# Shaping a nanobody against Psb27

Our target was Psb27, a lipoprotein from Thermosynechococcus vestitus that assists the assembly of photosystem II. The site was a mostly helical surface with adjoining loops, where charged side chains lay among small nonpolar ones. Every structure and binding effect described here was inferred by computation, and none was measured.

Here is the target: CANVPTGLTGNFREDTLALISSLREAIALPENDPNKKAAQAEARKKLNDFFALYRRDDSLRSLSSFMTMQTALNSLAGHYSSYPNRPLPEKLKARLEQEFKQVELALDREAKS

And here is the starting nanobody: QVQLVESGGGMVQPGGSLRLSCAASGFSSYYGTLSWVRRAPGKGPEWVSVISYHGNYISYADSVEGRFTISRDNAKNTLYLQMNSLKPEDTALYYCARLRYTLGSKYERYWGQGTQVTVSS

Modelled complex:
Amino acid sequence: CANVPTGLTGNFREDTLALISSLREAIALPENDPNKKAAQAEARKKLNDFFALYRRDDSLRSLSSFMTMQTALNSLAGHYSSYPNRPLPEKLKARLEQEFKQVELALDREAKS
Amino acid sequence: QVQLVESGGGMVQPGGSLRLSCAASGFSSYYGTLSWVRRAPGKGPEWVSVISYHGNYISYADSVEGRFTISRDNAKNTLYLQMNSLKPEDTALYYCARLRYTLGSKYERYWGQGTQVTVSS
């Protein structure tokens, strides 16, 4: 039995899609929307749990979905590390969405193989 | 056939209590934030409270803080609002709401039919 954090299922595809969903919610909401902070808190929890479970999983290193997702998550973490009280720039939001779409496509291809 | 069904409303005297429920069904995923929104007669929608999926963030409108408690049961896909110390100004149609991310960068809000809360002496 694996020690799966409470926010995840332990299924990589499901957990990746759930994290993307939470991040999209957090990124899309306007700064003054009362739901924004709740969405950010949930996304941050899922992100931390995702790294705790999957970052050291060598079986995922060959997956395009995992590599692309790591790139997206590292960019997001880098922004908040440098600018913790600043909203995401629009160019970064657009890049993250493109990367999320690529992860979804890669997950679909990986499910077929 | 996605559904959000609110219940638990009714008439109470000022100072009374009610517990609202919102049952969700038919969604492909239940991981989003959930919120309560109310619409008083002649007014637009007013956000009341929000809860994250894991409950690690909860917030209330100033007008209800200290009197209302939001919670959720993720095993039952059900959202709750415990309303204590009710005032006439809490009279409204109460809705639960969730967000769903759709194609592209768009998101949509889903609402139930609402449950009426009436506070009068």

Numbering runs sequentially along each chain, without an antibody scheme, and edits always refer to the binder.

At the outset, the binder's first binding loop, CDR1, touched target Ala18 and Glu25. CDR2 lay along the target helix bearing Ala38, Ala41 and Glu42, and CDR3 reached target Arg24, Leu29, Asp33 and Glu97. A script made each variant from the working design, meaning the best one so far.

## CDR2 and its neighbours on the helical face

We begin with S52W+Y57M, which was expected to hurt binding greatly. Binder Ser52 had rested against target Ala38, and binder Tyr57 had covered target Lys37, Ala38 and Ala41. The variant could not be placed reliably, so its contacts were unknown. Tryptophan may have been too bulky so near the helix.

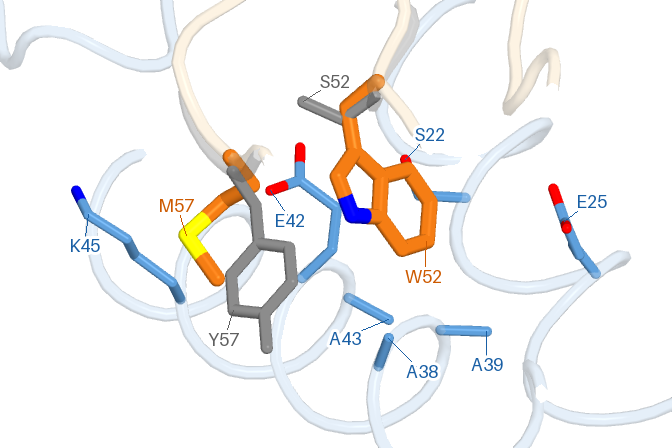
S52W+Y57M near target Ala38, Ala39 and Glu42, with the old binder laid onto the new pose, old side chains gray, new ones orange and target residues blue. Only one of the repeated predictions is pictured each time, with dashes for its possible hydrogen bonds; the discussion ignores those that don't recur across predictions.

Y31W+G32K+S52V+Y57D was also expected to hurt badly. It altered the same two CDR2 positions, along with binder Tyr31, which had touched target Ala18, and binder Gly32, near target Glu25. Again no dependable pose emerged. Both variants had removed the ring of binder Tyr57, a possible shared cause.

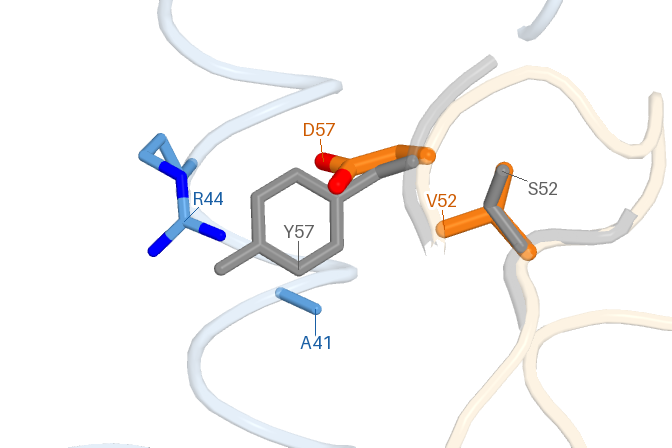
Y57D+S52V beside target Ala41 and Arg44, with the old binder laid onto the new pose.

With Y53K+L99W, the edits were expected to hurt. Binder Tyr53 had leaned on target Glu42 and hydrogen-bonded to it through the backbone, while binder Leu99 had met target Glu25 and Leu29. Lysine near glutamate might sound attractive, but the new pose was too uncertain to explain the result.

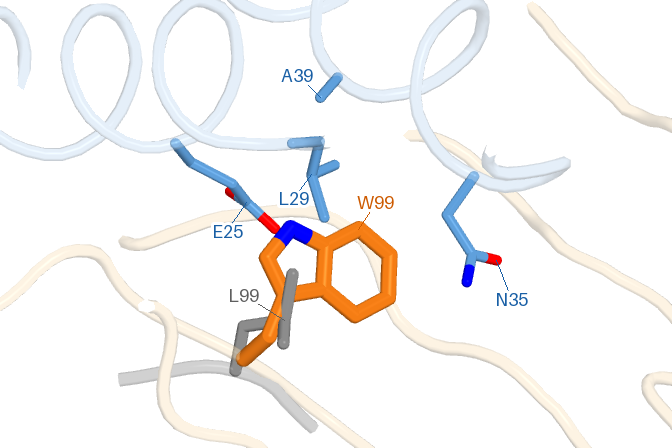
L99W among target Glu25, Leu29, Asn35 and Ala39.

Next came Y31D+N56L+Y101D, expected to hurt as well. Binder Asp31 formed a salt bridge with target Lys46 in place of the Ala18 contact, and binder Leu56 traded a hydrogen bond to the target's Ala41 backbone for packing on Ala41 and Lys45. Binder Asp101 bonded to target Ser21, giving up the tyrosine's hold on Arg24 and Glu97. The pose shifted, and the new contacts apparently did not repay the losses.

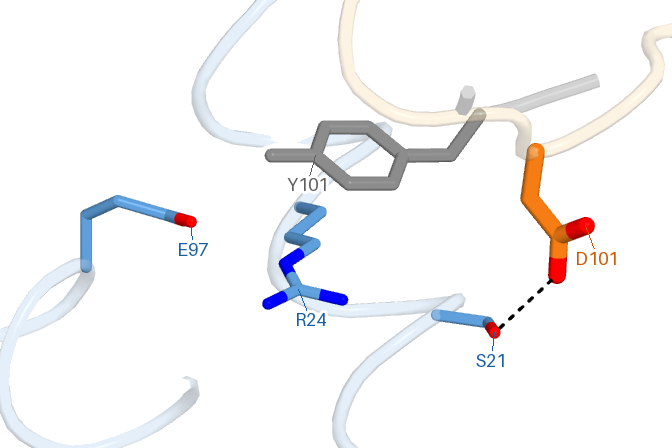
Y101D with target Ser21, Arg24 and Glu97.

T33H+S105N was expected to make little difference. Binder His33 kept threonine's hydrogen bond to target Glu25 and also reached Asn35, Ala38 and Ala39, while binder Asn105, like the serine, only grazed the target. The pose shifted and binder Leu99 lost target Glu25, among other changes, so gains and losses may have cancelled. The starting sequence remained the working design.

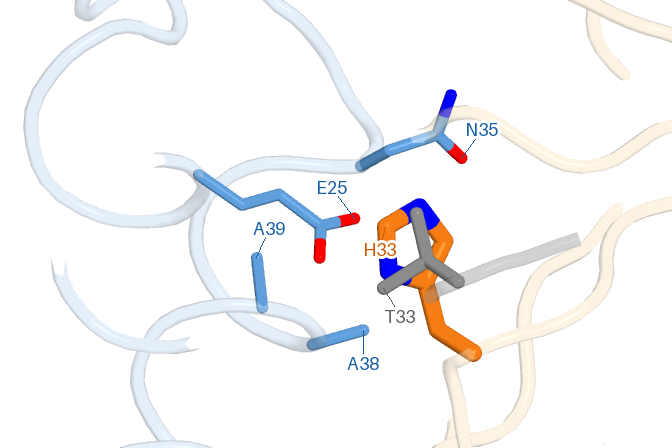
T33H with target Glu25, Asn35, Ala38 and Ala39.

## Around target Arg24, Glu42 and Glu97

S52N+S105F+R109Y was expected to help greatly, and it became the working design. Where serine had hardly made contact, binder Phe105 lay against target Arg24, Ile27, Ala28, Lys93, Glu97 and Phe100. Such a patch can suit an aromatic ring, because even long charged side chains offer nonpolar stems.

Binder Asn52 kept the contact with target Ala38 and added packing and a hydrogen bond to Glu42. Binder Tyr109 exchanged arginine's salt bridge with target Asp33 for hydrogen bonds and packing with both Asp33 and Asn35. The phenylalanine was the most conspicuous change, but all three edits could have contributed.

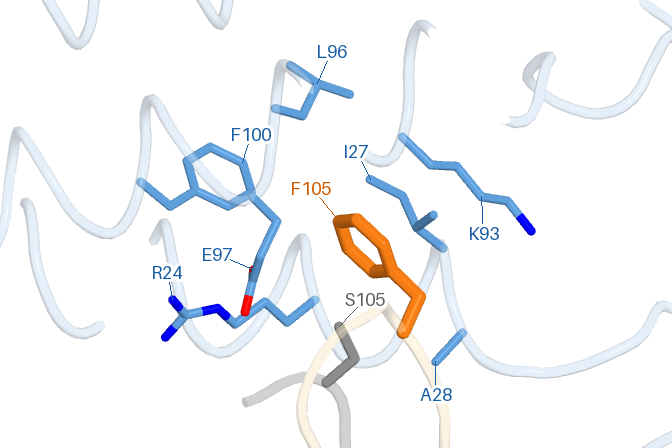
S105F among target Arg24, Ile27, Ala28, Lys93, Glu97 and Phe100.

S28T+H54I+N56H+Y101A was expected to help slightly, and all four edits were carried forward. Binder His56 packed against target Ala41 and Lys45 and bonded to the Ala41 backbone, whereas the asparagine had by then only skimmed the surface. That may have offset two losses: binder Ile54 gave up histidine's side-chain hydrogen bonds to target Thr6 and Glu42, and binder Ala101, now against target Arg24 and Glu25, gave up the bond to Glu97. Binder position 28 had no lasting contact either way.

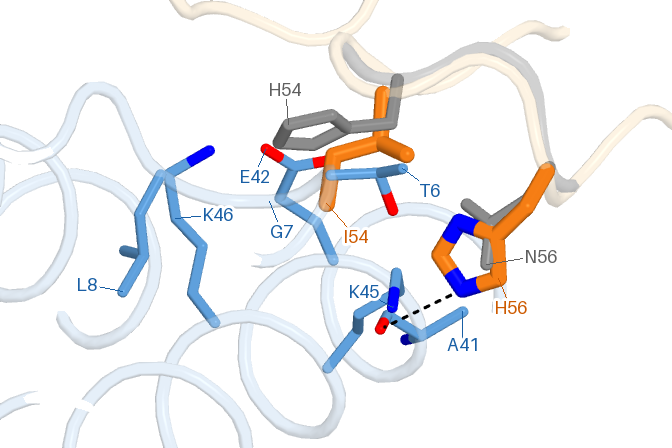
H54I+N56H near target Thr6, Gly7, Ala41, Glu42 and Lys45.

For Y31S+G104K, no real change was expected, and the working design stood. Binder Ser31 hydrogen-bonded to target Ser21, while neighbouring binder Tyr30 took over the packing on target Ala18, perhaps compensating for the lost ring. Binder Lys104, like the glycine, only brushed target Glu97, without forming a salt bridge.

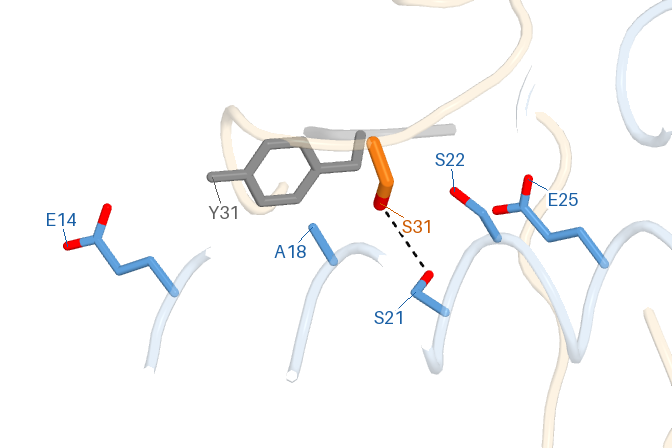
Y31S near target Glu14, Ala18 and Ser21.

The pair H56S+F105L was expected to hurt. Binder Ser56 lost histidine's hydrogen bond and packing around target Ala41. Binder Leu105 still met target Arg24, Ile27, Lys93 and Glu97, but no longer reached Ala28 or Phe100. A smaller hydrophobic side chain may have filled this patch less well, though the two edits were not separated.

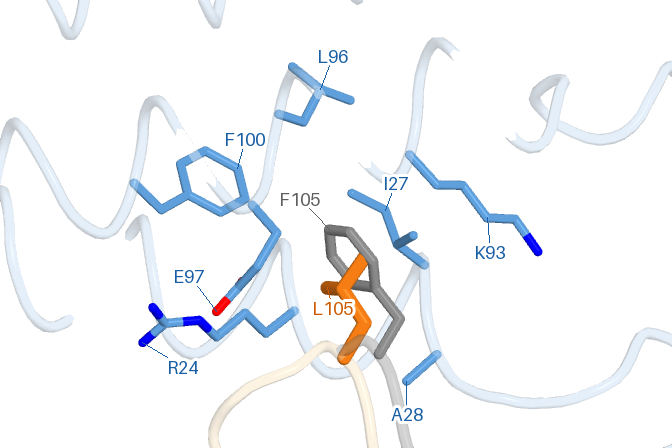
F105L with target Arg24, Ile27, Ala28, Lys93, Glu97 and Phe100.

G32K+H56E+L103W was expected to hurt severely. Unlike glycine, binder Lys32 made salt bridges to target Glu25 and Glu42. Binder Trp103 bonded to target Glu97 instead of resting on Lys101, and binder Glu56 kept target Lys45 but lost Ala41. CDR1 also lost contacts with target Ala18 and Asn35. Given the attractive new pairings, the contacts did not readily explain so large a penalty.

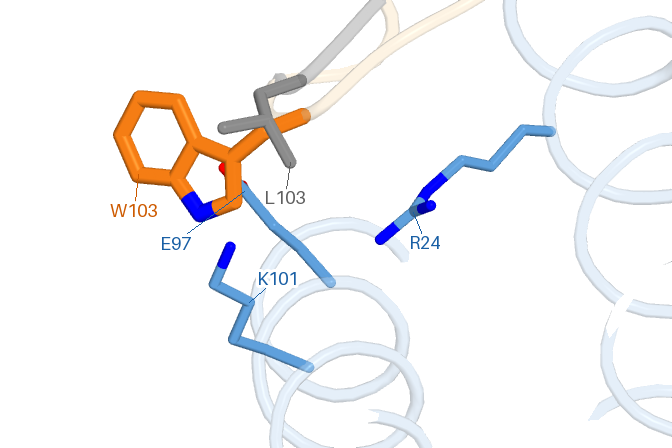
L103W beside target Arg24, Glu97 and Lys101.

## From target Glu25 to Ala39

T33V+T102G was expected to help a little, and it became the working design. Binder Thr33 had by now been touching only target Asn35, with no hydrogen bond to Glu25. Valine, similar in shape but nonpolar, reached target Ala38 and Ala39 too, plausibly a better match for their methyl groups. Binder Gly102 just brushed target Arg24, where threonine had made no stable contact, but its flexibility could also have mattered.

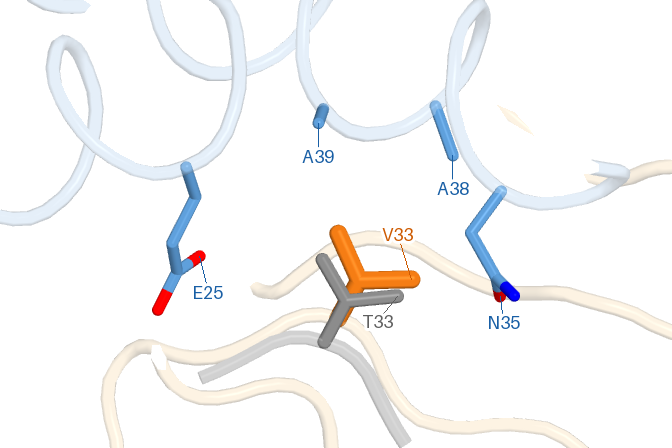
T33V with target Glu25, Asn35, Ala38 and Ala39.

V50S+A101H+Y107I was expected neither to help nor to hurt, and was not kept. Binder Ser50 replaced packing on target Asn35 with a hydrogen bond. Binder His101 bonded to target Ser21 and Glu25 but left Arg24, and binder Ile107 held target Ala28 and Leu29 while losing Pro30. New hydrogen bonds must replace bonds to water, which may have limited their value.

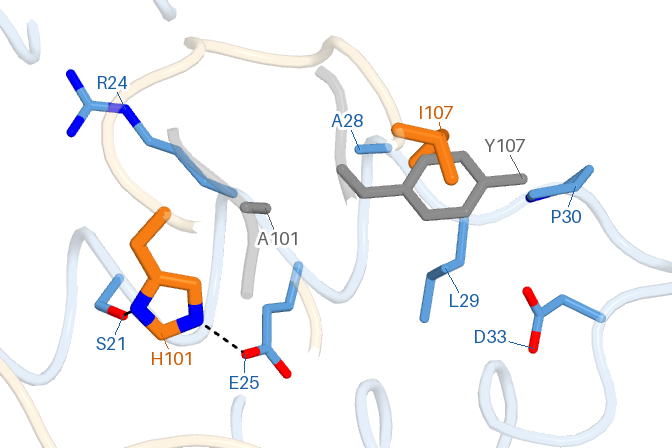
Y107I+A101H near target Ser21, Glu25, Ala28, Leu29 and Pro30.

## Across the binding loops

Now consider I54H+H56S+L103Y+Y107P, which was expected to hurt. Binder His54 added hydrogen bonds to target Glu42 and the backbone of Thr6 and Gly7, while binder Ser56 let go of target Ala41 and Lys45. Binder Tyr103 kept target Lys101 and added Glu97. Binder Pro107 retained target Ala28 and Leu29 but lost Pro30.

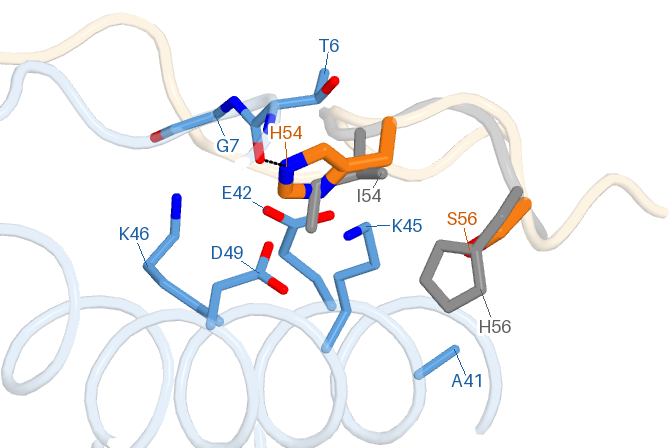
I54H+H56S near target Thr6, Gly7, Ala41, Glu42 and Lys45.

I54H+H56S+L103Y was expected to leave binding about the same, and was not adopted. Binder His54 again bonded to target Thr6 and Glu42, binder Ser56 lost contact, and binder Tyr103 met target Glu97 and Lys101. Only Y107P separated this variant from the previous one, which pointed to proline as the liability there. Isoleucine had also lost target Pro30 in a variant with no net cost, so proline's backbone constraint seemed the likelier reason.

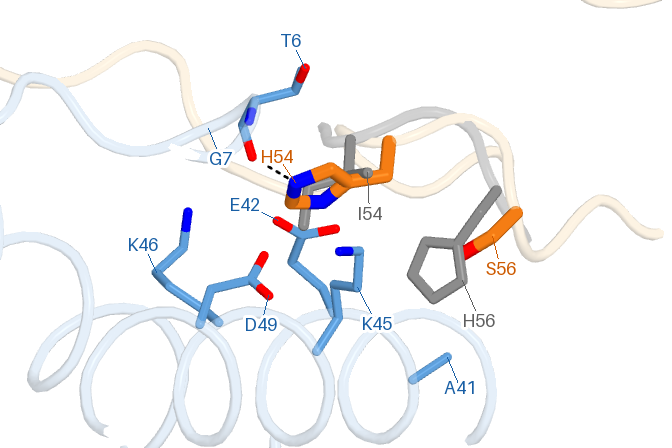
I54H+H56S in this variant, with target Thr6, Gly7, Ala41, Glu42 and Lys45.

Together, N52Y+I54Q+L103Y+Y109I was expected to hurt a great deal. No trustworthy pose was found. The edits removed the side chains that had bonded binder Asn52 to target Glu42 and binder Tyr109 to target Asp33 and Asn35, and changed those resting on target Thr6 and Lys101. Crowding at binder position 52 would fit the earlier tryptophan result, but remained a guess.

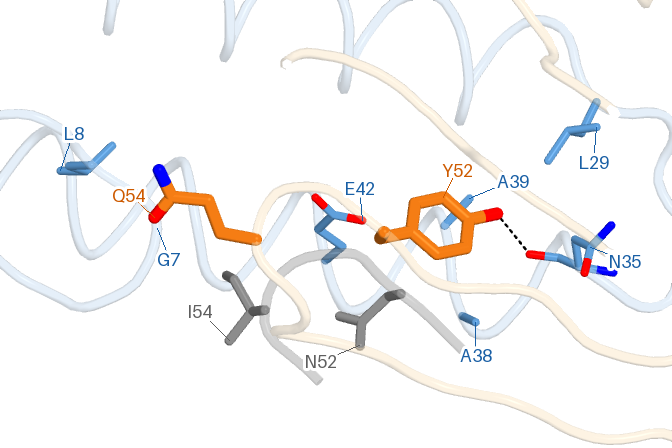
N52Y+I54Q near target Gly7, Asn35, Ala38 and Glu42.

R100S+F105S was expected to hurt. Binder Arg100 had only grazed target Glu25, whereas binder Phe105 had covered the whole patch around target Ile27 and Phe100. Neither serine held a steady contact, and binder Ala101 lost its packing too. Alongside the leucine variant, this suggested that the ring mattered.

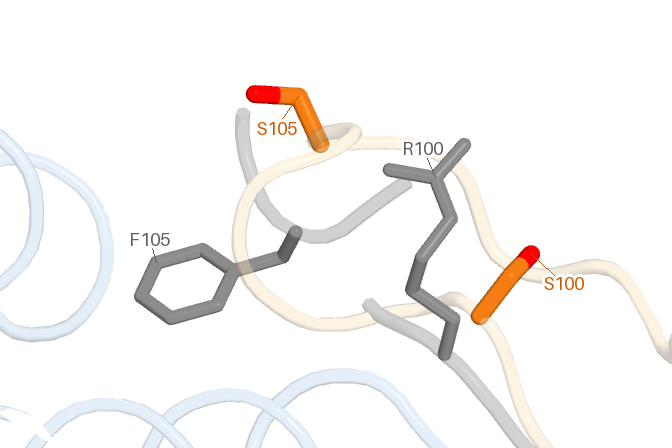
F105S+R100S with the old binder laid onto the new pose and no target residue near enough to draw.

Y31I+A101H was expected to have little net effect, so the working design stayed. Binder Ile31 left target Ala18, and binder Tyr30 again stepped in. Binder His101 gained a hydrogen bond to target Glu25 but lost Arg24, while binder His56 lost its bond to target Ala41. These exchanges seemed to balance.

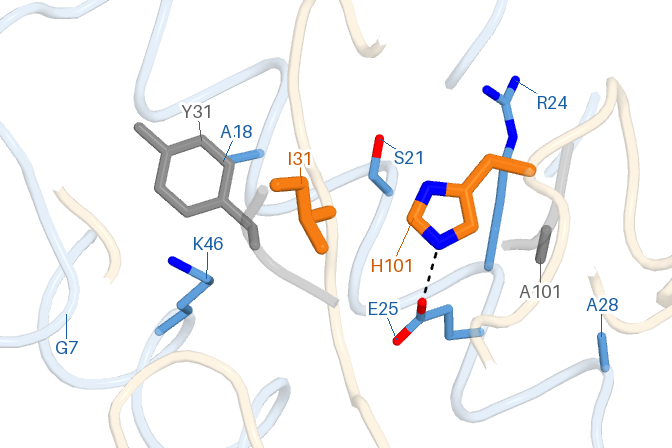
A101H+Y31I near target Ala18, Ser21, Arg24 and Glu25.

## The whole interface

The best design overall carried S28T+T33V+S52N+H54I+N56H+Y101A+T102G+S105F+R109Y. Relative to the start, these edits were expected to help greatly, and the interface was predicted with confidence.

Here is its sequence: QVQLVESGGGMVQPGGSLRLSCAASGFTSYYGVLSWVRRAPGKGPEWVSVINYIGHYISYADSVEGRFTISRDNAKNTLYLQMNSLKPEDTALYYCARLRAGLGFKYEYYWGQGTQVTVSS

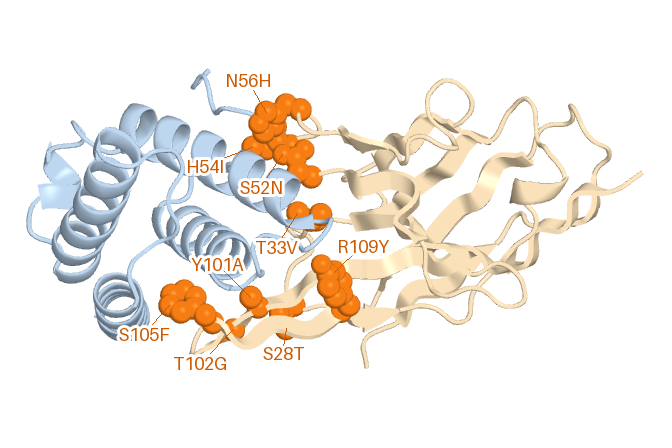
The whole final complex, with the target pale blue, the binder pale orange and side chains that differ from the start as orange spheres.

So what did this target want? In CDR3, the predictions favored phenylalanine at binder position 105, spanning the patch around target Ile27, Ala28 and Phe100. Nearby, binder Leu99 and Tyr107 supplied packing on target Leu29, and binder Tyr109 offered hydrogen bonds to target Asp33 and Asn35.

Along the helix bearing target Ala38 and Glu42, they favored a compact hydrogen-bonding residue at binder position 52, a small nonpolar one at 33, and retention of the ring at 57. Binder Ile54 and His56 completed that surface, although alternatives there, and at binder positions 31 and 101, were tolerated in some combinations.

The predictions argued against proline at binder position 107 and, less directly because those edits came in groups, against bulky rings at 52 or shrinking the phenylalanine at 105. Extra salt bridges did not by themselves mark a better design. What the predictions favored was close packing, supported by well-placed hydrogen bonds.